# Designing a Minibinder for a DUF7674 Domain

A protein surface that mixes charge with hydrocarbon poses a double problem. A binder must cover the nonpolar side chains, yet also supply a partner for any polar group it takes away from water. The target here, a DUF7674 domain-containing protein from Hymenobacter, presented such a surface, with acidic residues and histidines lying among aliphatic and aromatic ones. All structures and outcomes below are computer predictions, and real binding may differ.

Target sequence: MELIPYQPKLTQAQFLADLLERFPAVAADVLEEEGLIHLQVSAWARYANTCLAHGQLEEVARIIEYFQHTVEQVDSTTENALYVSFLEHLEFSGESENAKQARQLLAPQYLEIWHQLRAWLGLA

Starting binder, 68 residues: RFNFFYRYYAIAESEAKRGNDPEKMAEINALLDEFESSKPESDEEYYRISAEYIEKLVELIEELRAAQ

Backbone model:
Amino acid sequence: MELIPYQPKLTQAQFLADLLERFPAVAADVLEEEGLIHLQVSAWARYANTCLAHGQLEEVARIIEYFQHTVEQVDSTTENALYVSFLEHLEFSGESENAKQARQLLAPQYLEIWHQLRAWLGLA
Amino acid sequence: RFNFFYRYYAIAESEAKRGNDPEKMAEINALLDEFESSKPESDEEYYRISAEYIEKLVELIEELRAAQ
């Protein structure tokens, strides 16, 4: 009998440890909010927004790539926080070239979810 | 289903801890219990209930920030 390998979901602790390894610039802000996953991933979104405001599109791309790789590979509590406190917090609106390029970093399904979340809060 | 309630609960909890306000913490936790005891039968009802409890949390957050 042949077993098909599977990939177990990341725990919240594994996700955060991996996050801090990949994005050490957010470590102080993330660790300040220990135990509050929504505030921790909100700090990560603020880092993305700061990078976008400064035209650091390679770093924004790294951030979005990691989000898209992990959001469906974490537990349900962390997944919800990644949607409503990370993805929704991305300030990718507007007609600037940086904002247009940032929106293109999101795959169509995540871009659509971003629009839906912003519309619920009136921030479209 | 996306759940914005827990974002505002986390903010409220953080503000209540910063303010050392156990009475507000108890109010916040009562709102959590009430929200989690709701039994929405549709996504539309879920979002309506979530918005109602979020408004209550925002009021508590504003009170906590004003006290600081």
């Amino acid at each position: 009998m042949e077993l098909i390998p599977y990939q177990p979901k990341l725990t919240q602790a594994q996700f955060l440890a991996d996050l801090l390894e990949r994005f050490p610039a957010v470590a102080a802000d993330v660790l300040e909010e220990e135990g509050l996953i929504h505030l921790q991933v909100s700090a990560w979104a603020r880092y993305a927004n700061t990078c976008l405001a400064h035209g650091q599109l390679e770093e924004v791309a790294r951030i979005i790539e990691y989000f898209q790789h992990t959001v469906e590979q974490v537990d349900s509590t962390t997944e919800n926080a990644l949607y409503v406190s990370f993805l929704e917090h991305l300030e990718f609106s507007g007609e600037s070239e940086n904002a247009k390029q940032a929106r293109q970093l999101l795959a169509p399904q995540y871009l659509e979810i971003w629009h839906q979340l912003r519309a619920w809060l009136g921030l479209a | 289903r996306f759940n914005f309630f827990y974002r505002y609960y986390a903010i409220a909890e953080s503000e209540a801890k910063r303010g050392n306000d156990p009475e507000k913490m108890a109010e916040i936790n009562a709102l959590l219990d009430e929200f989690e005891s709701s039994k929405p039968e549709s996504d539309e009802e879920y979002y309506r209930i979530s918005a109602e409890y979020i408004e209550k949390l925002v009021e508590l957050i504003e009170e906590l920030r004003a006290a600081q």

The binder met the target mainly through its N-terminal loop and first helix. Binder Phe2 lay against target Tyr83, Ile113 and Leu117, while binder Tyr47 reached from the third helix to target Trp120. Each mutant was made from the incumbent, the best design up to that point, and compared with it.

## The first helix and the surface beneath it

The first mutant combined three changes: phenylalanine 4 to histidine, arginine 7 to tyrosine and lysine 39 to asparagine. Phe4 had packed against target Val84, Glu88, Leu117, Trp120 and Leu121. Arg7 had lain against target His38, Val84, Ser85 and His89, with hydrogen bonds to His89 and the Val84 backbone and a salt bridge to Glu88. Lys39 had no lasting contact. On assessment, the mutant was predicted to underperform the starting design.

His4 gave up both leucines but hydrogen-bonded to Glu88. Tyr7 rested on target His38, Leu39 and His89 without the arginine's polar bonds, binder Ala10 picked up Leu39, and Asn39 stayed off the interface. No single change could be blamed.

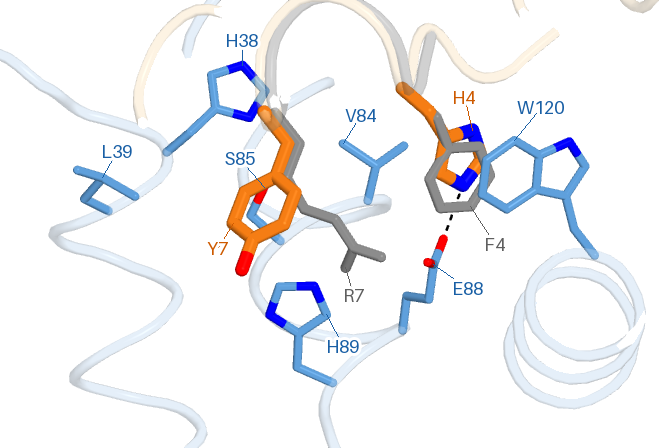
Phenylalanine 4 to histidine and arginine 7 to tyrosine near target His38, Val84, Glu88 and Trp120, with old side chains in gray, new ones in orange and target residues in blue. Only one of the repeated predictions is pictured each time, with dashes for its possible hydrogen bonds; some don't hold up in repeat predictions, and the text doesn't count them.

The next mutant changed arginine 7 to alanine, at the residue linking target His38 with Val84, Ser85, Glu88 and His89. Following this change, the target was expected to be bound far more weakly. The model could no longer place the binder with confidence. A methyl group presumably could neither fill the space nor replace the polar bonds.

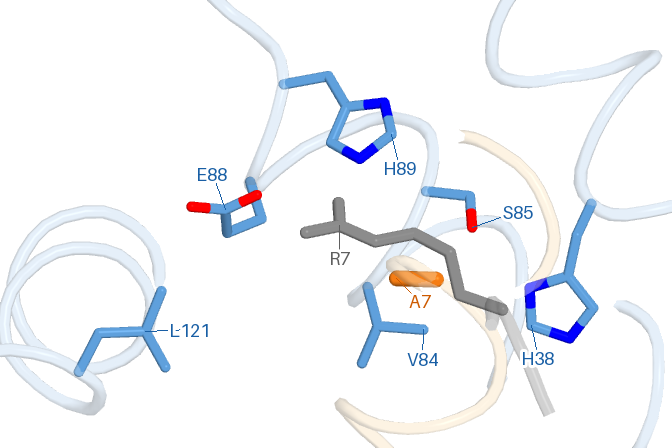
Arginine 7 to alanine, with target His38, Val84, Ser85, Glu88 and His89.

Farther along the helix, glutamate 13, which packed against target Leu36, was changed to phenylalanine. The calculations indicated that this strongly favored complex formation, and the mutant became the incumbent. Its contacts did not explain the gain: Phe13 only grazed Leu36, and binder Tyr47 lost touch with target Trp120. One possibility was relief of repulsion, since the discarded carboxylate had been close to the target's acidic run of Glu32, Glu33 and Glu34.

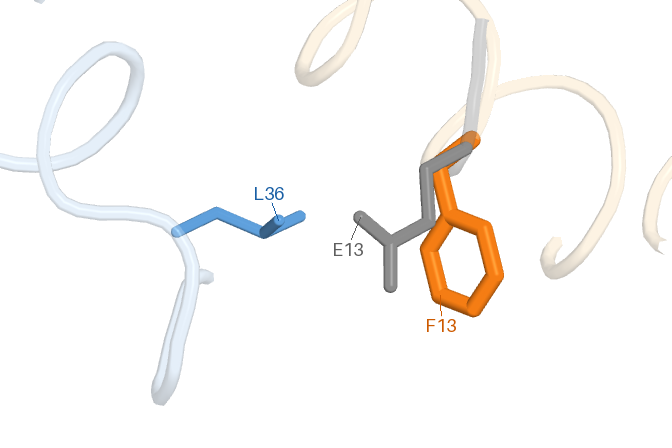
Glutamate 13 to phenylalanine beside target Leu36.

Arginine 7 to tyrosine was then tested alone. In the new incumbent, Arg7 packed against target His38 and Val84, bonded to the Val84 backbone and paired with Glu88. The predicted effect on binding was unfavorable. Tyr7 again settled on His38, Leu39 and His89, and this packing apparently did not repay the loss of the salt bridge and backbone bond.

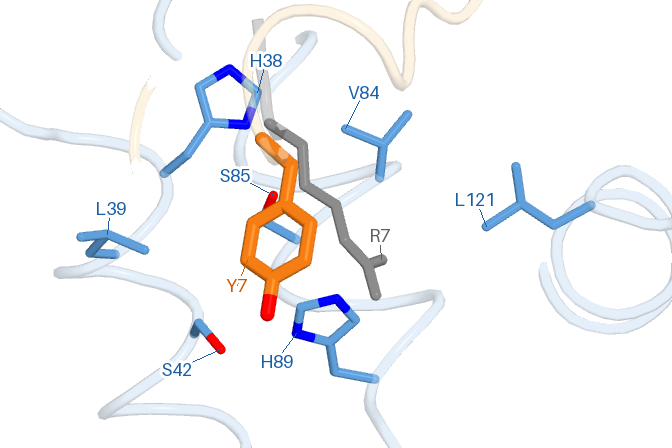
Arginine 7 to tyrosine, with target His38, Leu39, Val84 and His89.

Phenylalanine 13, in marginal contact with target Leu36, was changed to isoleucine. The mutant was computed to perform like the incumbent, so phenylalanine stayed. Ile13 packed more definitely against Leu36, to no evident advantage. That an aromatic and a branched side chain served equally suggested that being uncharged and nonpolar mattered more here than exact shape.

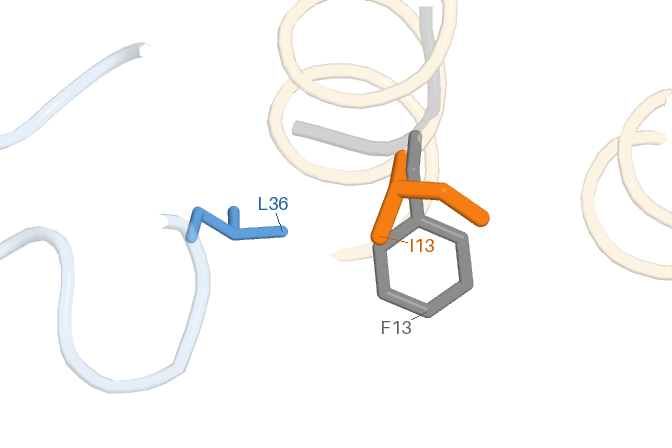
Phenylalanine 13 to isoleucine beside target Leu36.

## The two ends of the binding helix

In the N-terminal loop, arginine 1, which brushed target Glu79 and Asn80, was changed to lysine. The target was expected to be bound about as well as before, and the change was not kept. Lys1 retained only a faint contact with Asn80. Either positive side chain seemed adequate at this loosely engaged edge.

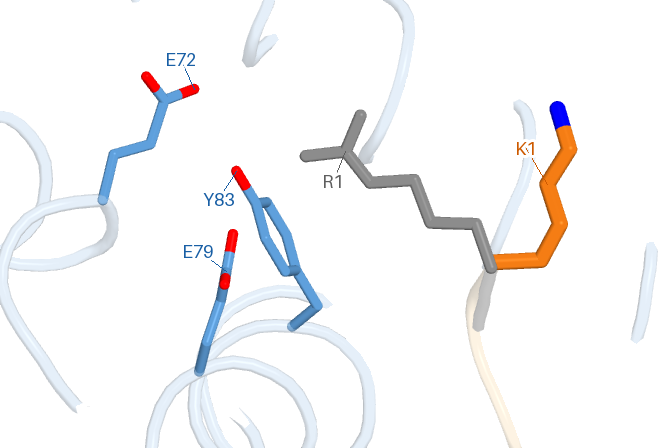
Arginine 1 to lysine, with target Glu72, Glu79 and Tyr83.

Another mutant joined arginine 7 to tyrosine with lysine 17 to arginine and glutamate 59 to valine. Arg7 still held target His38, Val84 and Glu88, whereas Lys17 and Glu59 had no stable contacts. The calculations found the combination roughly neutral toward complex formation, and the incumbent stood.

Tyr7 took its usual place on His38, Leu39 and His89, and Val59 made no contact. Arg17 hydrogen-bonded to the backbone of target Glu34, and binder Ser14 bonded to target Glu33. These new bonds may have offset the cost of the tyrosine, although this mutant could not separate the effects.

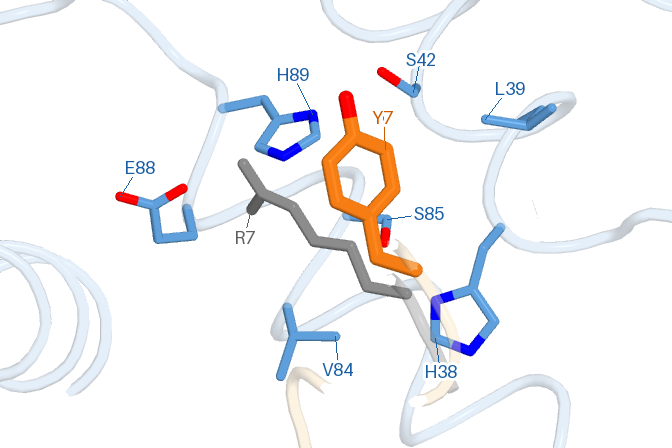
Arginine 7 to tyrosine, one of this mutant's three changes, with target His38, Leu39, Glu88 and His89.

Arginine 18, which had no steady partner on the target, was changed to lysine. The predicted effect was neutral, and arginine remained. Lys18 likewise found no partner, so the exchange preserved the charge and disturbed no contact.

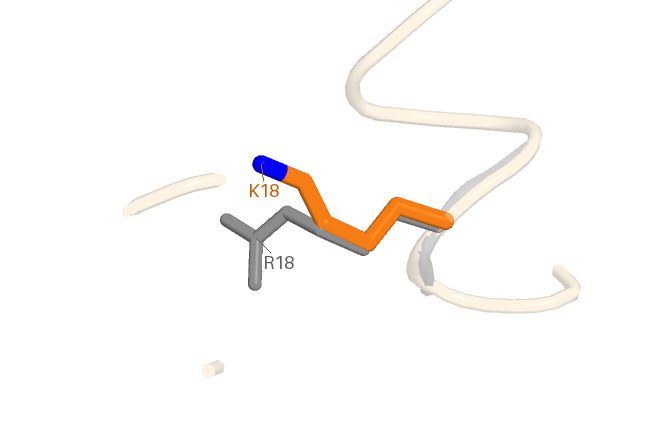
Arginine 18 to lysine, with no target residue near enough to be drawn.

Phenylalanine 4 to histidine and lysine 17 to arginine were next combined with serine 37 to alanine. Of the old residues only Phe4 engaged the target, at Val84, Glu88, Leu117, Trp120 and Leu121. This mutant was predicted to outperform the incumbent, and all three changes were carried forward.

His4 released the leucines, kept Val84, Glu88 and Trp120, and hydrogen-bonded to Glu88. Binder Arg7 left Val84 and Glu88 and bonded to target Ser85, while binder Phe2 gained contact with Val84. At the other end, Arg17 again reached the Glu34 backbone and Ser14 reached Glu33. Ala37, in the second helix, touched no target residue. Polar bonds at both ends of the first helix were a plausible source of the gain, but the credit belonged to the set.

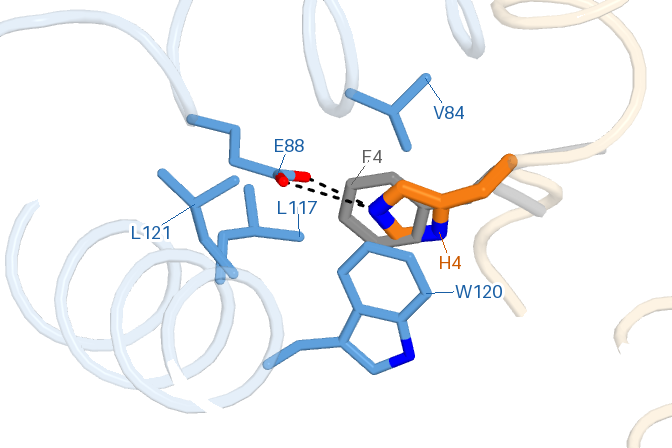
Phenylalanine 4 to histidine, one of this mutant's three changes, with target Val84, Glu88, Leu117, Trp120 and Leu121.

## The target's acidic loop and the binder's third helix

Serine 14, now hydrogen-bonded to target Glu33, was changed to glutamine. Following this change, the target was expected to be held less well. Gln14 kept the bond and added packing against target Leu36 and Leu39, so a loss of contacts was not the explanation. The longer side chain may have crowded the site or paid more to be held still.

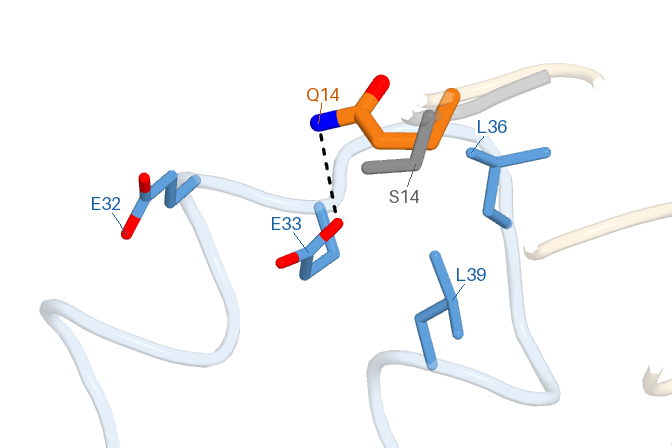
Serine 14 to glutamine, with target Glu32, Glu33, Leu36 and Leu39.

Arginine 17, which bonded to the backbone of target Glu34, was changed back to lysine. The calculations indicated that this strongly disfavored complex formation. Lys17 made no lasting contact, and binder Phe13 slipped off target Leu36. Since both residues are positive, charge alone was evidently insufficient. Arginine's longer reach and flat, multiply donating guanidinium group probably suited the loop backbone better.

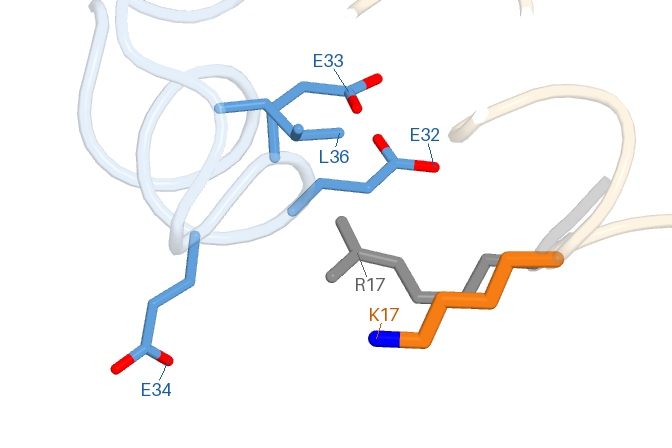
Arginine 17 to lysine, with target Glu32, Glu33, Glu34 and Leu36.

In the third helix, tyrosine 46, which had no steady contact with the target, was changed to phenylalanine. The predicted effect on binding was favorable, and this mutant became the incumbent. Phe46 also stayed off the interface, leaving no direct explanation. Removing the hydroxyl may have improved the binder's own packing and thereby the presentation of its first helix.

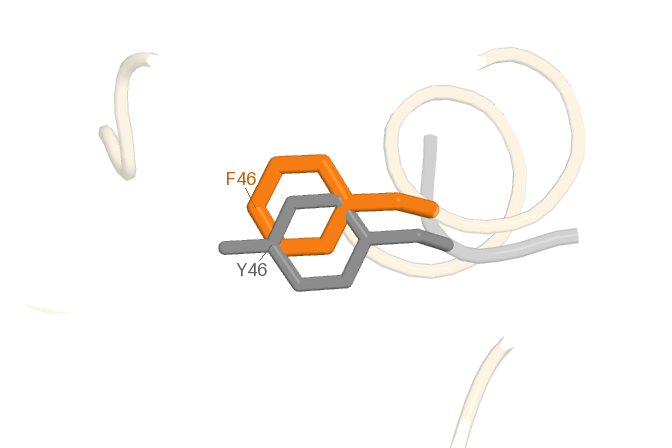
Tyrosine 46 to phenylalanine, with no target residue near enough to be drawn.

## Around target His38, Asn80 and Trp120

Arginine 7 to tyrosine was examined in this new setting, where Arg7 packed against target His38 and His89 and hydrogen-bonded to Ser42, Ser85 and His89. The mutant was computed to perform about as well as the incumbent and was not adopted. Tyr7 covered His38, Leu39 and His89, and a salt bridge that binder Arg18 had by then formed with target Glu33 disappeared. The change had been costly when Arg7 paired with Glu88. With His4 now bonding to that carboxylate, the arginine may have become easier to replace.

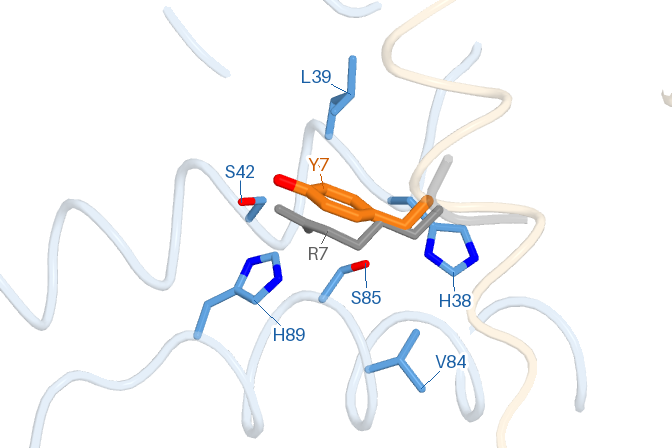
Arginine 7 to tyrosine, with target His38, Leu39, Ser42, Ser85 and His89.

Tyrosine 6, which lay against target His38, was changed to arginine. Weaker binding was predicted to follow. Arg6 still touched His38, but binder Arg7 lost its bonds to target Ser42 and Ser85, and binder Arg17 lost a salt bridge that it made to Glu33 in the incumbent. An aromatic ring may have given the histidine a firmer surface than a flexible, charged chain.

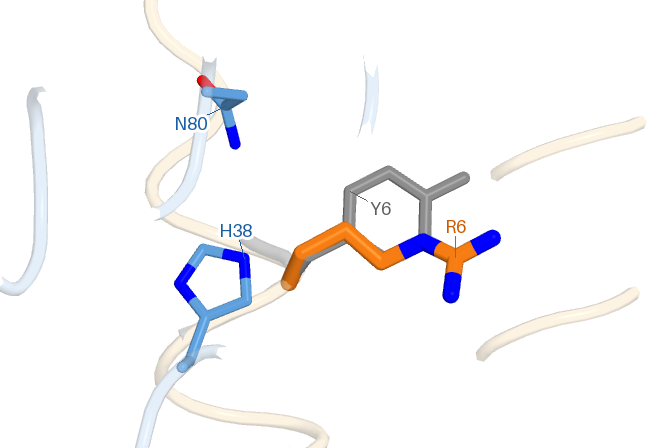
Tyrosine 6 to arginine, with target His38 and Asn80.

Tyrosine 8, at the fringe of target Trp120, was changed to phenylalanine. The calculations indicated that this disfavored complex formation. Phe8 touched Trp120 just as lightly, but binder Arg7 traded Ser42 and Ser85 for the Val84 backbone and Glu88, and the bridge from Arg17 to Glu33 was lost. The local contact gave no reason for this. The chemical step that had helped at position 46 thus appeared to depend on its surroundings.

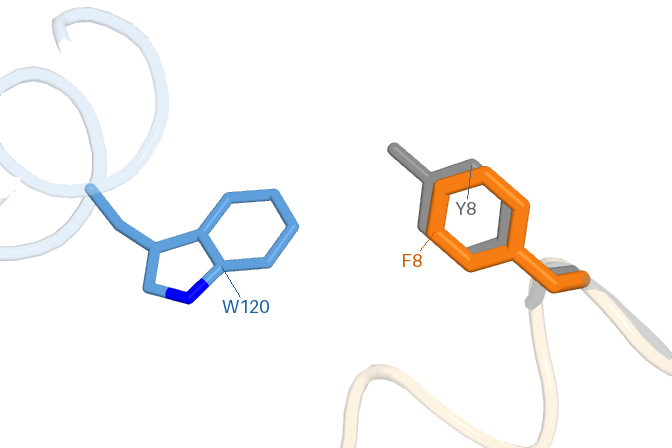
Tyrosine 8 to phenylalanine beside target Trp120.

Asparagine 3, whose backbone hydrogen-bonded to target Asn80, was changed to tyrosine. The computed effect on binding was unfavorable. Tyr3 preserved that bond and added packing against Asn80, yet Arg7 again lost both serines and Arg17 its salt bridge. Asparagine often caps the start of a helix, and a bulky ring there may have shifted how the helix sat.

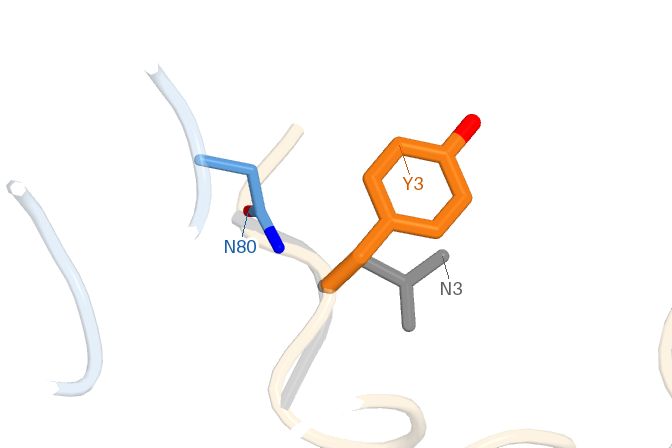
Asparagine 3 to tyrosine beside target Asn80.

Histidine 4, which packed against target Val84, Glu88 and Trp120 and bonded to Glu88, was changed to asparagine. The mutant was predicted to underperform the incumbent by a wide margin. Asn4 scarcely reached Val84, and binder Arg7 left the serines to pair with Glu88. Phenylalanine and histidine had both covered Val84 and Trp120, so the position probably needed a ring's bulk, which a small amide lacked.

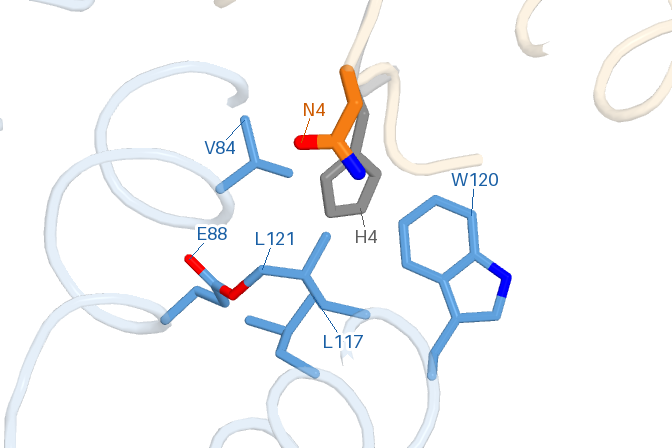
Histidine 4 to asparagine, with target Val84, Glu88, Leu117, Trp120 and Leu121.

## The assembled interface

The best design was the incumbent established by tyrosine 46 to phenylalanine. It differed from the start by His4, Phe13, Arg17, Ala37 and Phe46, and was predicted to bind far better, with a confidently modelled interface.

Final binder: RFNHFYRYYAIAFSEARRGNDPEKMAEINALLDEFEASKPESDEEFYRISAEYIEKLVELIEELRAAQ

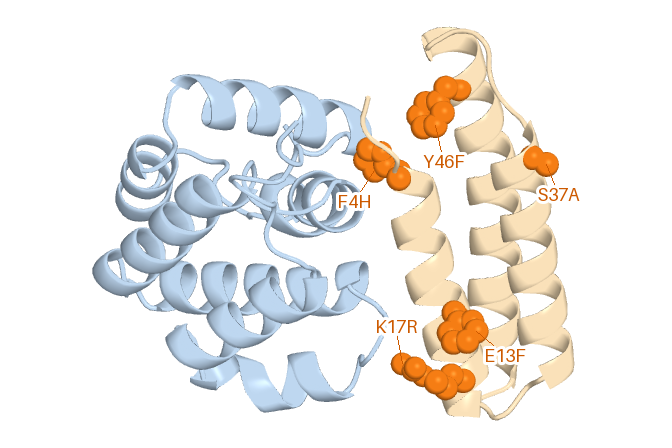
The whole final complex, with the target in pale blue, the binder in pale orange and the side chains that differ from the start as orange spheres.

The predictions favored a helix secured at both ends. At the N-terminal end, binder Phe2, which was never varied, covered target Tyr83, Val84, Ile113 and Leu117, and position 4 called for a ring against Val84 and Trp120. Histidine there also bonded to Glu88, though it was never compared with phenylalanine in isolation. In the middle, tyrosine at position 6 suited target His38, and position 7 needed a large side chain against His38 and His89. Arginine was the more dependable choice, with tyrosine matching it only in later designs.

At the other end, the predictions favored a nonpolar residue at position 13 beside target Leu36, a small serine at 14 for Glu33, and above all arginine at 17 for Glu33 and the Glu34 backbone, with binder Arg18 also pairing with Glu33. Away from the interface, they preferred phenylalanine at 46. They argued against small residues at 4 and 7, glutamate at 13, lysine at 17, arginine at 6, loss of the Tyr8 hydroxyl, and added bulk at 3 or 14, even where that bulk made new contacts.